Engineer: The target is a Gfo/Idh/MocA-like oxidoreductase C-terminal domain-containing protein from Halogeometricum borinquense: MGATFLLVVPNEEQTLETGKTVYQYHVENSKYDDTLADLPPYQYFKNDLQQDGTFMIYEKPTTSVVDAGEPSMQEIQYKYEDDDHVVRDPEGLDLFIQSLETARENLQRDGDLSEGKDRTIEMCINLIEFAKKNEYGISF

The starting binder is a nanobody: EVQLVESGGGVVQPGGSLRLSCVASRIDYFLPFVAWYRQTPGNQRDWLATINFFGDTEYADSVKGRFTVSRDNAKNTVYLQMNSLRPEDTALYYCRDEKHGYWGQGTLVTVSS

Folding the sequences together gives this model.
Amino acid sequence: MGATFLLVVPNEEQTLETGKTVYQYHVENSKYDDTLADLPPYQYFKNDLQQDGTFMIYEKPTTSVVDAGEPSMQEIQYKYEDDDHVVRDPEGLDLFIQSLETARENLQRDGDLSEGKDRTIEMCINLIEFAKKNEYGISF
Amino acid sequence: EVQLVESGGGVVQPGGSLRLSCVASRIDYFLPFVAWYRQTPGNQRDWLATINFFGDTEYADSVKGRFTVSRDNAKNTVYLQMNSLRPEDTALYYCRDEKHGYWGQGTLVTVSS
Repeated sequence: MGATFLLVVPNEEQTLETGKTVYQYHVENSKYDDTLADLPPYQYFKNDLQQDGTFMIYEKPTTSVVDAGEPSMQEIQYKYEDDDHVVRDPEGLDLFIQSLETARENLQRDGDLSEGKDRTIEMCINLIEFAKKNEYGISF
Repeated sequence: EVQLVESGGGVVQPGGSLRLSCVASRIDYFLPFVAWYRQTPGNQRDWLATINFFGDTEYADSVKGRFTVSRDNAKNTVYLQMNSLRPEDTALYYCRDEKHGYWGQGTLVTVSS
């Protein structure tokens, strides 16, 4: 299935069926503005709209994009994640962006950067920038 | 509540081509990550290809170079272009919404000499 970026909104604590407490990963519909940062269109996520007017944002690059990046996304996640497995630290978020930018450069150099991969990389960077702007997080 | 619907299956000769289509049963349901699978009797479904919203794709080695997954977001449709078909490609082909786990009913492809 490949890796998934999950935009995490630290606005609610929730207890899972297992008894563990996690932060609920939502964005309120009124806070998502896809016109300011070339984020995915709202309609891309509206299928997941919850009764409380929130929805979960995620997108994933393919394995070939993830594998082309440096530093490794998995290593960034491990080093910078909090107890809820979310990277909120701006240094960690900047490293996610660096990994994606390096992936784009490496794929282009090797002749493997399709339009779809390039657009996916750009959207993932925009989601990380959105998270930084709003003091949200990313969970890889 | 939501079903995916495949179409485009049929009978072709070896070396032939077919294009399969995948749509949602509801016009207001936007297809997210979609993958194609195939299944022969008595076997598990085999993953073939995946496409995300922006057209980033991944392929199983068995079909790389012969099959192409694509999407037209204005029509909310995902396609599987199958070229250079072989008898071993004979199977029931499914699309799947990988975000929510919804399947289609399948469309039969028969490659017969």

How does it sit, numbering each chain sequentially?

Analyst: Its CDR1 rests on the target's helical Tyr44 and Asn47, while CDR3 reaches target Met1, Asp48 and Tyr58. CDR2 spans the target's loop around Thr62 and the helix carrying Lys117. These structures and all binding outcomes are predictions, with no measurements behind them.

Engineer: Any binding benefit from Y29R with E98L?

Analyst: None; the pair is a large predicted liability. Binder Tyr29 originally lies against target Asn47, and binder Glu98 against target Met1. The mutant has no reliable placement, so contacts cannot tell us which replacement hurts.

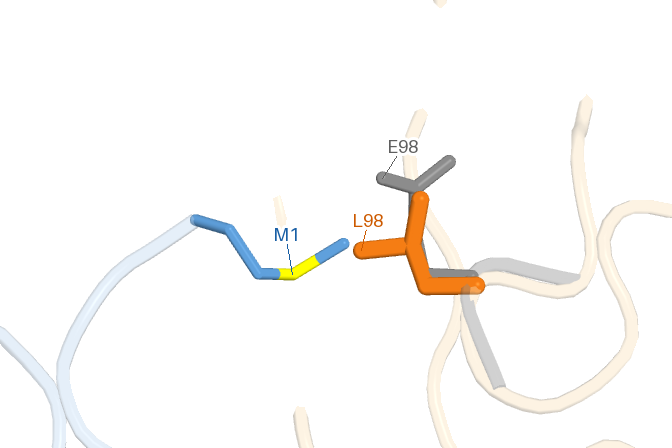
E98L is overlaid on the earlier pose near target Met1, with the old side chain gray, the new orange and target residues blue. These views use one predicted model apiece and draw its polar contacts as dashes; the text follows the consensus of the predictions, so the two can differ.

Engineer: Does the E98K mutant bind more tightly than the incumbent, our best design so far?

Analyst: No, predicted binding is far weaker, with no dependable pose. Binder Glu98 touches target Met1, and reversing its charge may upset the local electrostatics.

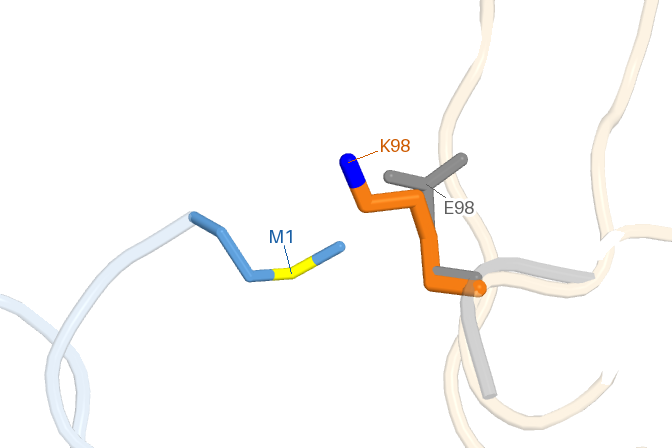
E98K is overlaid on the earlier pose beside target Met1.

Engineer: Do F30V and K99V cost us anything?

Analyst: No, they gain predicted binding, and this mutant becomes the incumbent. Binder Val30 keeps the contact with target Tyr44 and the backbone hydrogen bond to Asn47, and adds Gln43. Binder Val99 loses lysine's salt bridge to target Asp48 but still meets Tyr58. Compact nonpolar side chains may fit better, though neither replacement can be credited alone.

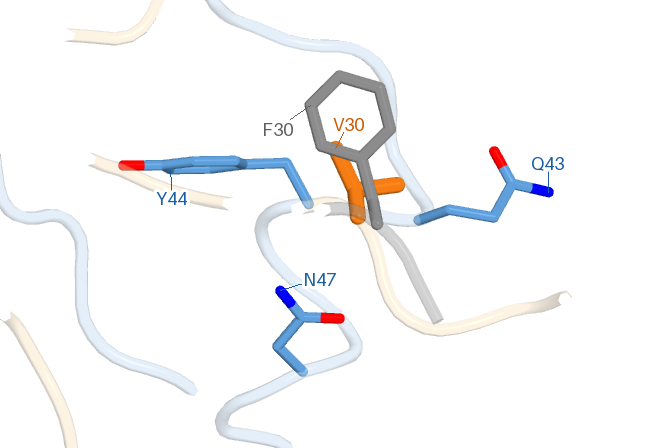
F30V is shown with target Gln43, Tyr44 and Asn47.

Engineer: Is there a benefit from F54L with D56H?

Analyst: None; they are a severe modelled setback. In CDR2, Phe54 covers target Glu59, Arg119, Thr120 and Met123, while binder Asp56 hydrogen-bonds to target Thr62 and pairs with Lys117. Losing both ring and charge may be why the mutant cannot be placed reliably.

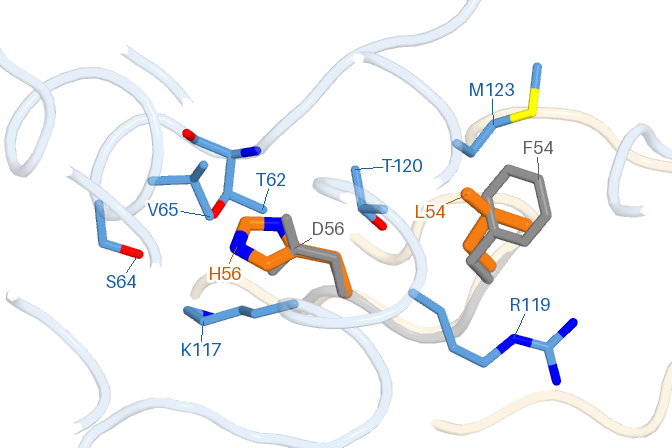
F54L and D56H are overlaid on the earlier pose near target Thr62, Lys117, Arg119 and Met123.

Engineer: Does Y29L with V30Y bind more tightly?

Analyst: No, computed binding is much weaker, and the pose uncertain. Leucine removes the ring lying on target Asn47, while tyrosine may crowd target Gln43 and Tyr44, where valine fits. Either could be responsible.

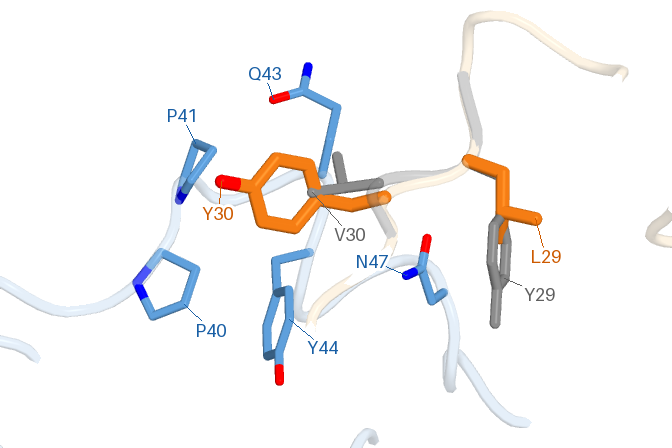
Y29L and V30Y are overlaid on the earlier pose near target Gln43, Tyr44 and Asn47.

Engineer: Does D56N alone cost anything?

Analyst: Yes, a great deal of predicted binding, and no convincing pose remains. Asparagine is about aspartate's size and can still hydrogen-bond, but cannot form the salt bridge to target Lys117. That suggests the negative charge itself matters.

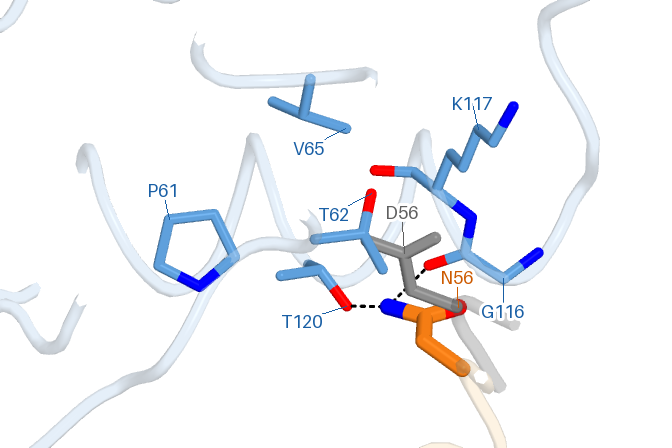
D56N is shown with target Thr62, Lys117 and Thr120.

Engineer: Any benefit from F54I with D56T?

Analyst: None; predicted binding falls sharply, leaving the new contacts uncertain. Isoleucine lacks the flat ring that covers target Arg119 and Met123, and threonine offers target Lys117 no charge. The latter loss might suffice.

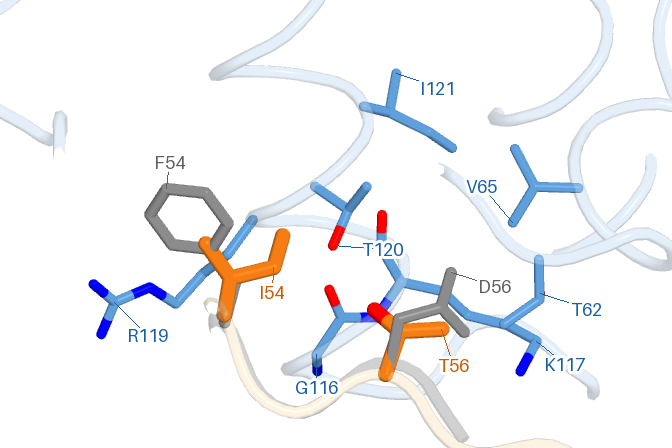
F54I and D56T are overlaid on the earlier pose near target Thr62, Lys117 and Arg119.

Engineer: Is binding tighter with D56L and H100G?

Analyst: No, it is expected to be far weaker, without a trustworthy pose. Leucine cannot reproduce aspartate's polar bonds to target Thr62 and Lys117, and glycine removes the CDR3 side chain that hydrogen-bonds to target Asp48. The histidine's share is unknown.

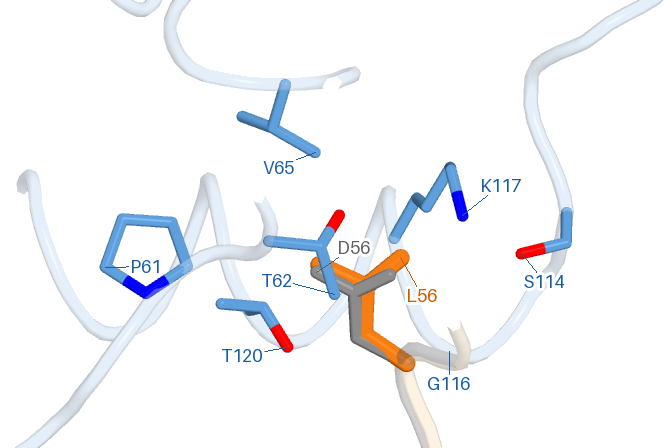
D56L is overlaid on the earlier pose near target Thr62, Lys117 and Thr120.

Engineer: Do we pay anything for G55N?

Analyst: No, modelled binding improves, making this the incumbent. Like glycine, binder Asn55 only grazes target Gly116, but neighboring binder Asp56 now also rests on target Thr120. The replacement may subtly settle CDR2; its own contacts do not explain the gain.

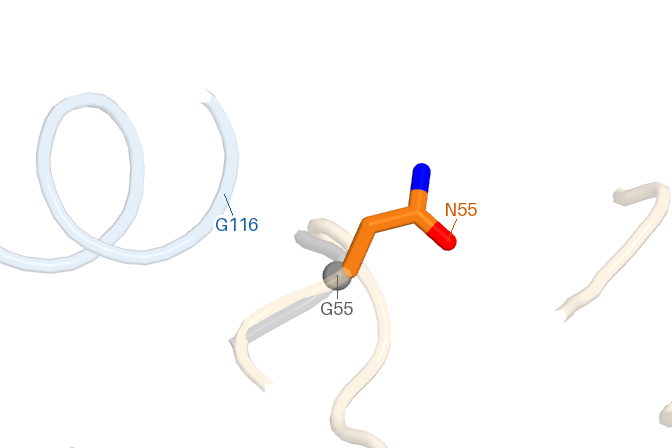
G55N is shown beside target Gly116.

Engineer: Does D28H bring any benefit?

Analyst: None; it is a predicted liability. In CDR1, Asp28 just brushes target Asn47, and histidine makes no consistent contact. So small a difference leaves the loss largely unexplained.

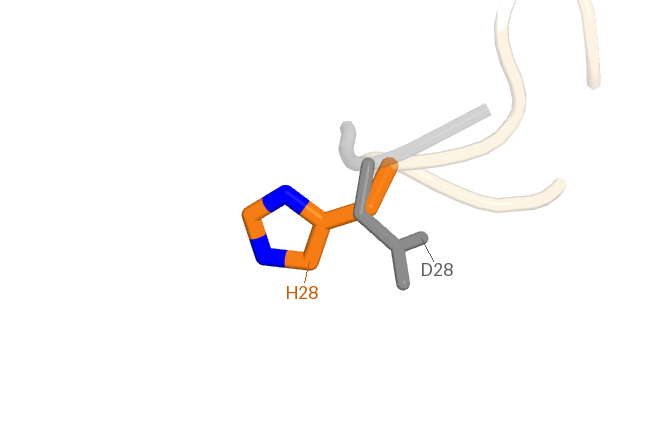
D28H is shown with no target residue close enough to draw.

Engineer: Does Y29W with P32V bind more tightly than the incumbent?

Analyst: Yes, it is predicted to, and both replacements carry forward. Binder Trp29 still lies on target Asn47, and binder Val32 on target Tyr44, while binder Phe33 gains target Pro61. A broader ring or release of proline's backbone constraint may help CDR1 settle, but their effects cannot be separated.

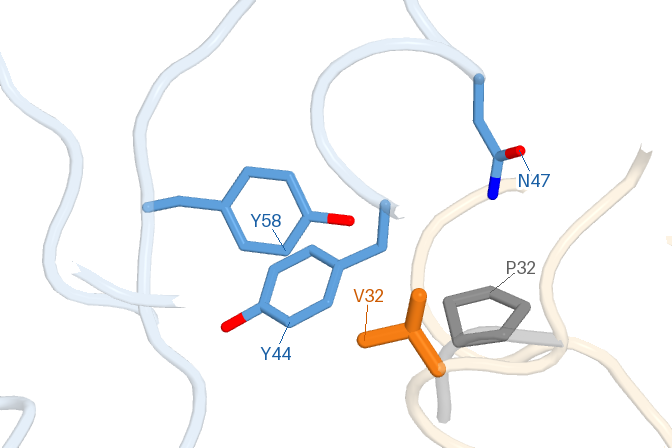
P32V is shown with target Tyr44, Asn47 and Tyr58.

Engineer: Is there a cost to F33V with E58L?

Analyst: Yes, a heavy computed loss, with the pose unresolved. Binder Phe33 lies along target Lys60, Pro61 and Thr62, and binder Glu58 hydrogen-bonds to the backbone of target Thr63 and Ser64. Valine has less reach and leucine has no polar tip, so both may loosen the hold on this stretch.

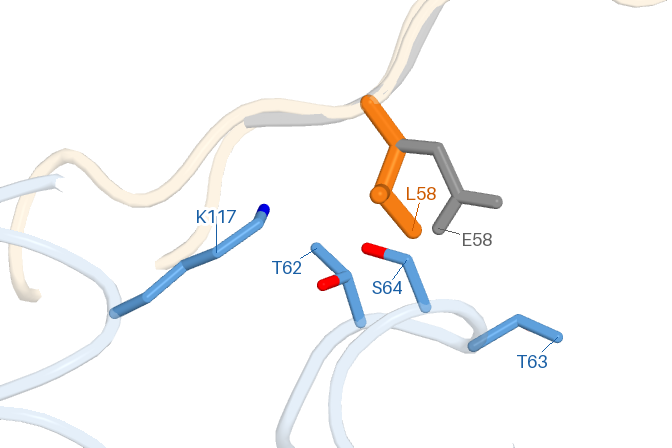
E58L is overlaid on the earlier pose near target Thr62, Thr63 and Ser64.

Engineer: Anything gained from D28M with V30A?

Analyst: Nothing; predicted binding is far worse. Binder Met28, like aspartate, only skims target Asn47. Binder Ala30 keeps the backbone bond to that residue but trades target Gln43 and Tyr44 for Phe45. Binder Val32 and Phe53 also lose target Tyr44, suggesting alanine may be too small to support this cluster, although methionine could contribute.

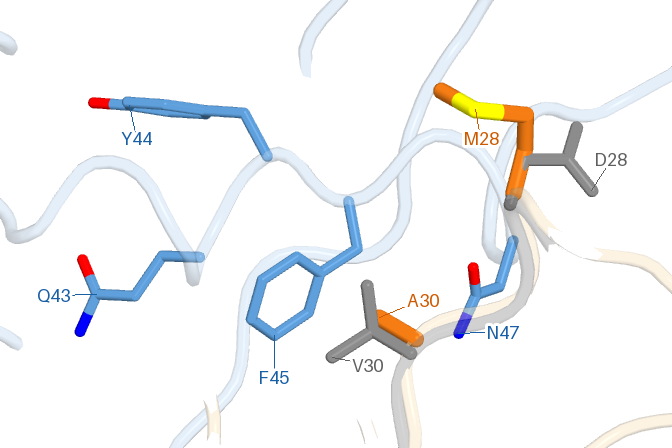
V30A and D28M are shown with target Gln43, Tyr44, Phe45 and Asn47.

Engineer: Does E58P tighten binding?

Analyst: No, modelled binding is much weaker, with no credible placement. Proline cannot replace glutamate's hydrogen bonding to the backbone of target Thr63 and Ser64 with its side chain, and may also distort the end of CDR2.

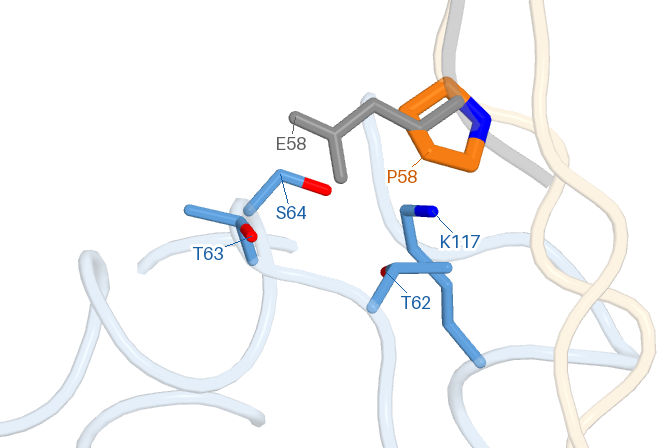
E58P is overlaid on the earlier pose near target Thr62, Thr63 and Ser64.

Engineer: Does N52Y cost us binding?

Analyst: Yes, the predicted loss is large. Binder Asn52 hydrogen-bonds to target Thr120 and the Lys60 backbone, linking helix and loop. Tyrosine merely leans on target Lys60 and Thr62. Despite some new contacts elsewhere, binder Phe33 loses target Pro61 and Thr62, and binder Asp56 loses its bond to the target's Thr62 backbone. The bulky ring probably disturbs a close polar fit.

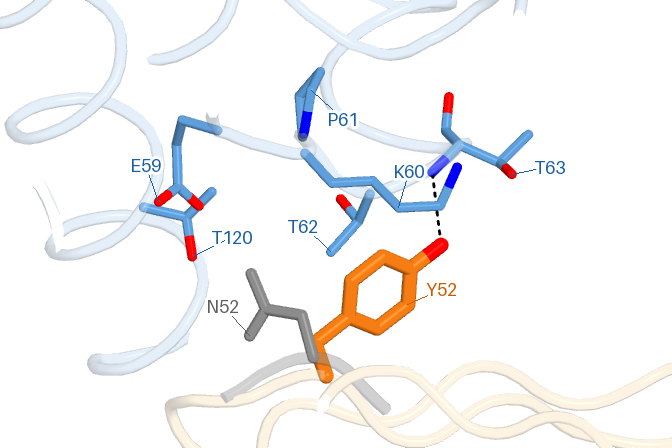
N52Y is shown with target Lys60, Thr62 and Thr120.

Engineer: Any benefit from V30F with F33Q?

Analyst: None; they are a major predicted liability. Binder Phe30 retains target Tyr44 and Asn47 but loses Gln43. Binder Gln33 hydrogen-bonds to the target's Lys60 backbone but gives up Pro61 and Thr62. Binder Asn52 and Asp56 both lose their bonds to that loop's backbone, so the new bond may come at the expense of the existing network.

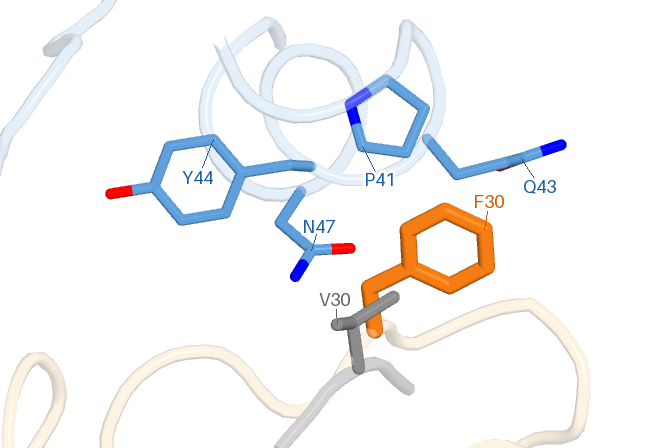
V30F is shown with target Pro41, Gln43, Tyr44 and Asn47.

Engineer: Which design comes out best?

Analyst: The one carrying Y29W, F30V, P32V, G55N and K99V: EVQLVESGGGVVQPGGSLRLSCVASRIDWVLVFVAWYRQTPGNQRDWLATINFFNDTEYADSVKGRFTVSRDNAKNTVYLQMNSLRPEDTALYYCRDEVHGYWGQGTLVTVSS

Its predicted binding is far better than the starting design's, with moderate confidence in the interface.

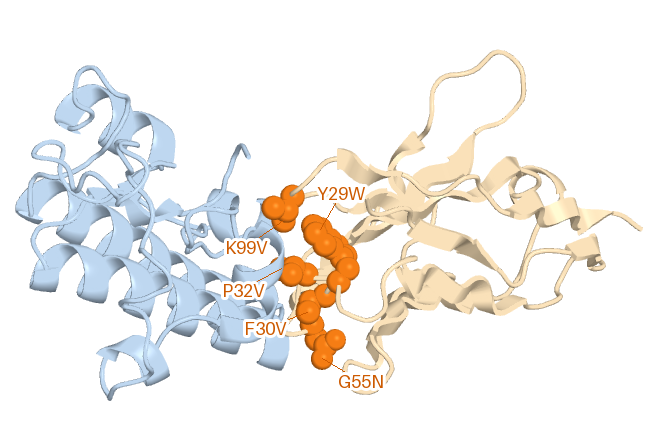
The final complex shows the target in pale blue, the binder in pale orange and side chains differing from the start as orange spheres.

Engineer: What does this target want from a binder?

Analyst: The predictions favor a polar CDR2 network: compact Asn52 between the target's loop and helix, negative Asp56 against target Lys117, and binder Glu58 at the backbone of target Thr63 and Ser64. Asparagine beats glycine at binder position 55.

Around that, they favor aromatic binder residues at 29, 33 and 54, valines at 30 and 32 against target Tyr44, and valine at 99 against target Tyr58, though these preferences rest on paired replacements. In the binder, they argue against neutralizing Asp56, adding bulk at 52, or placing proline at 58, lysine at 98 or histidine at 28.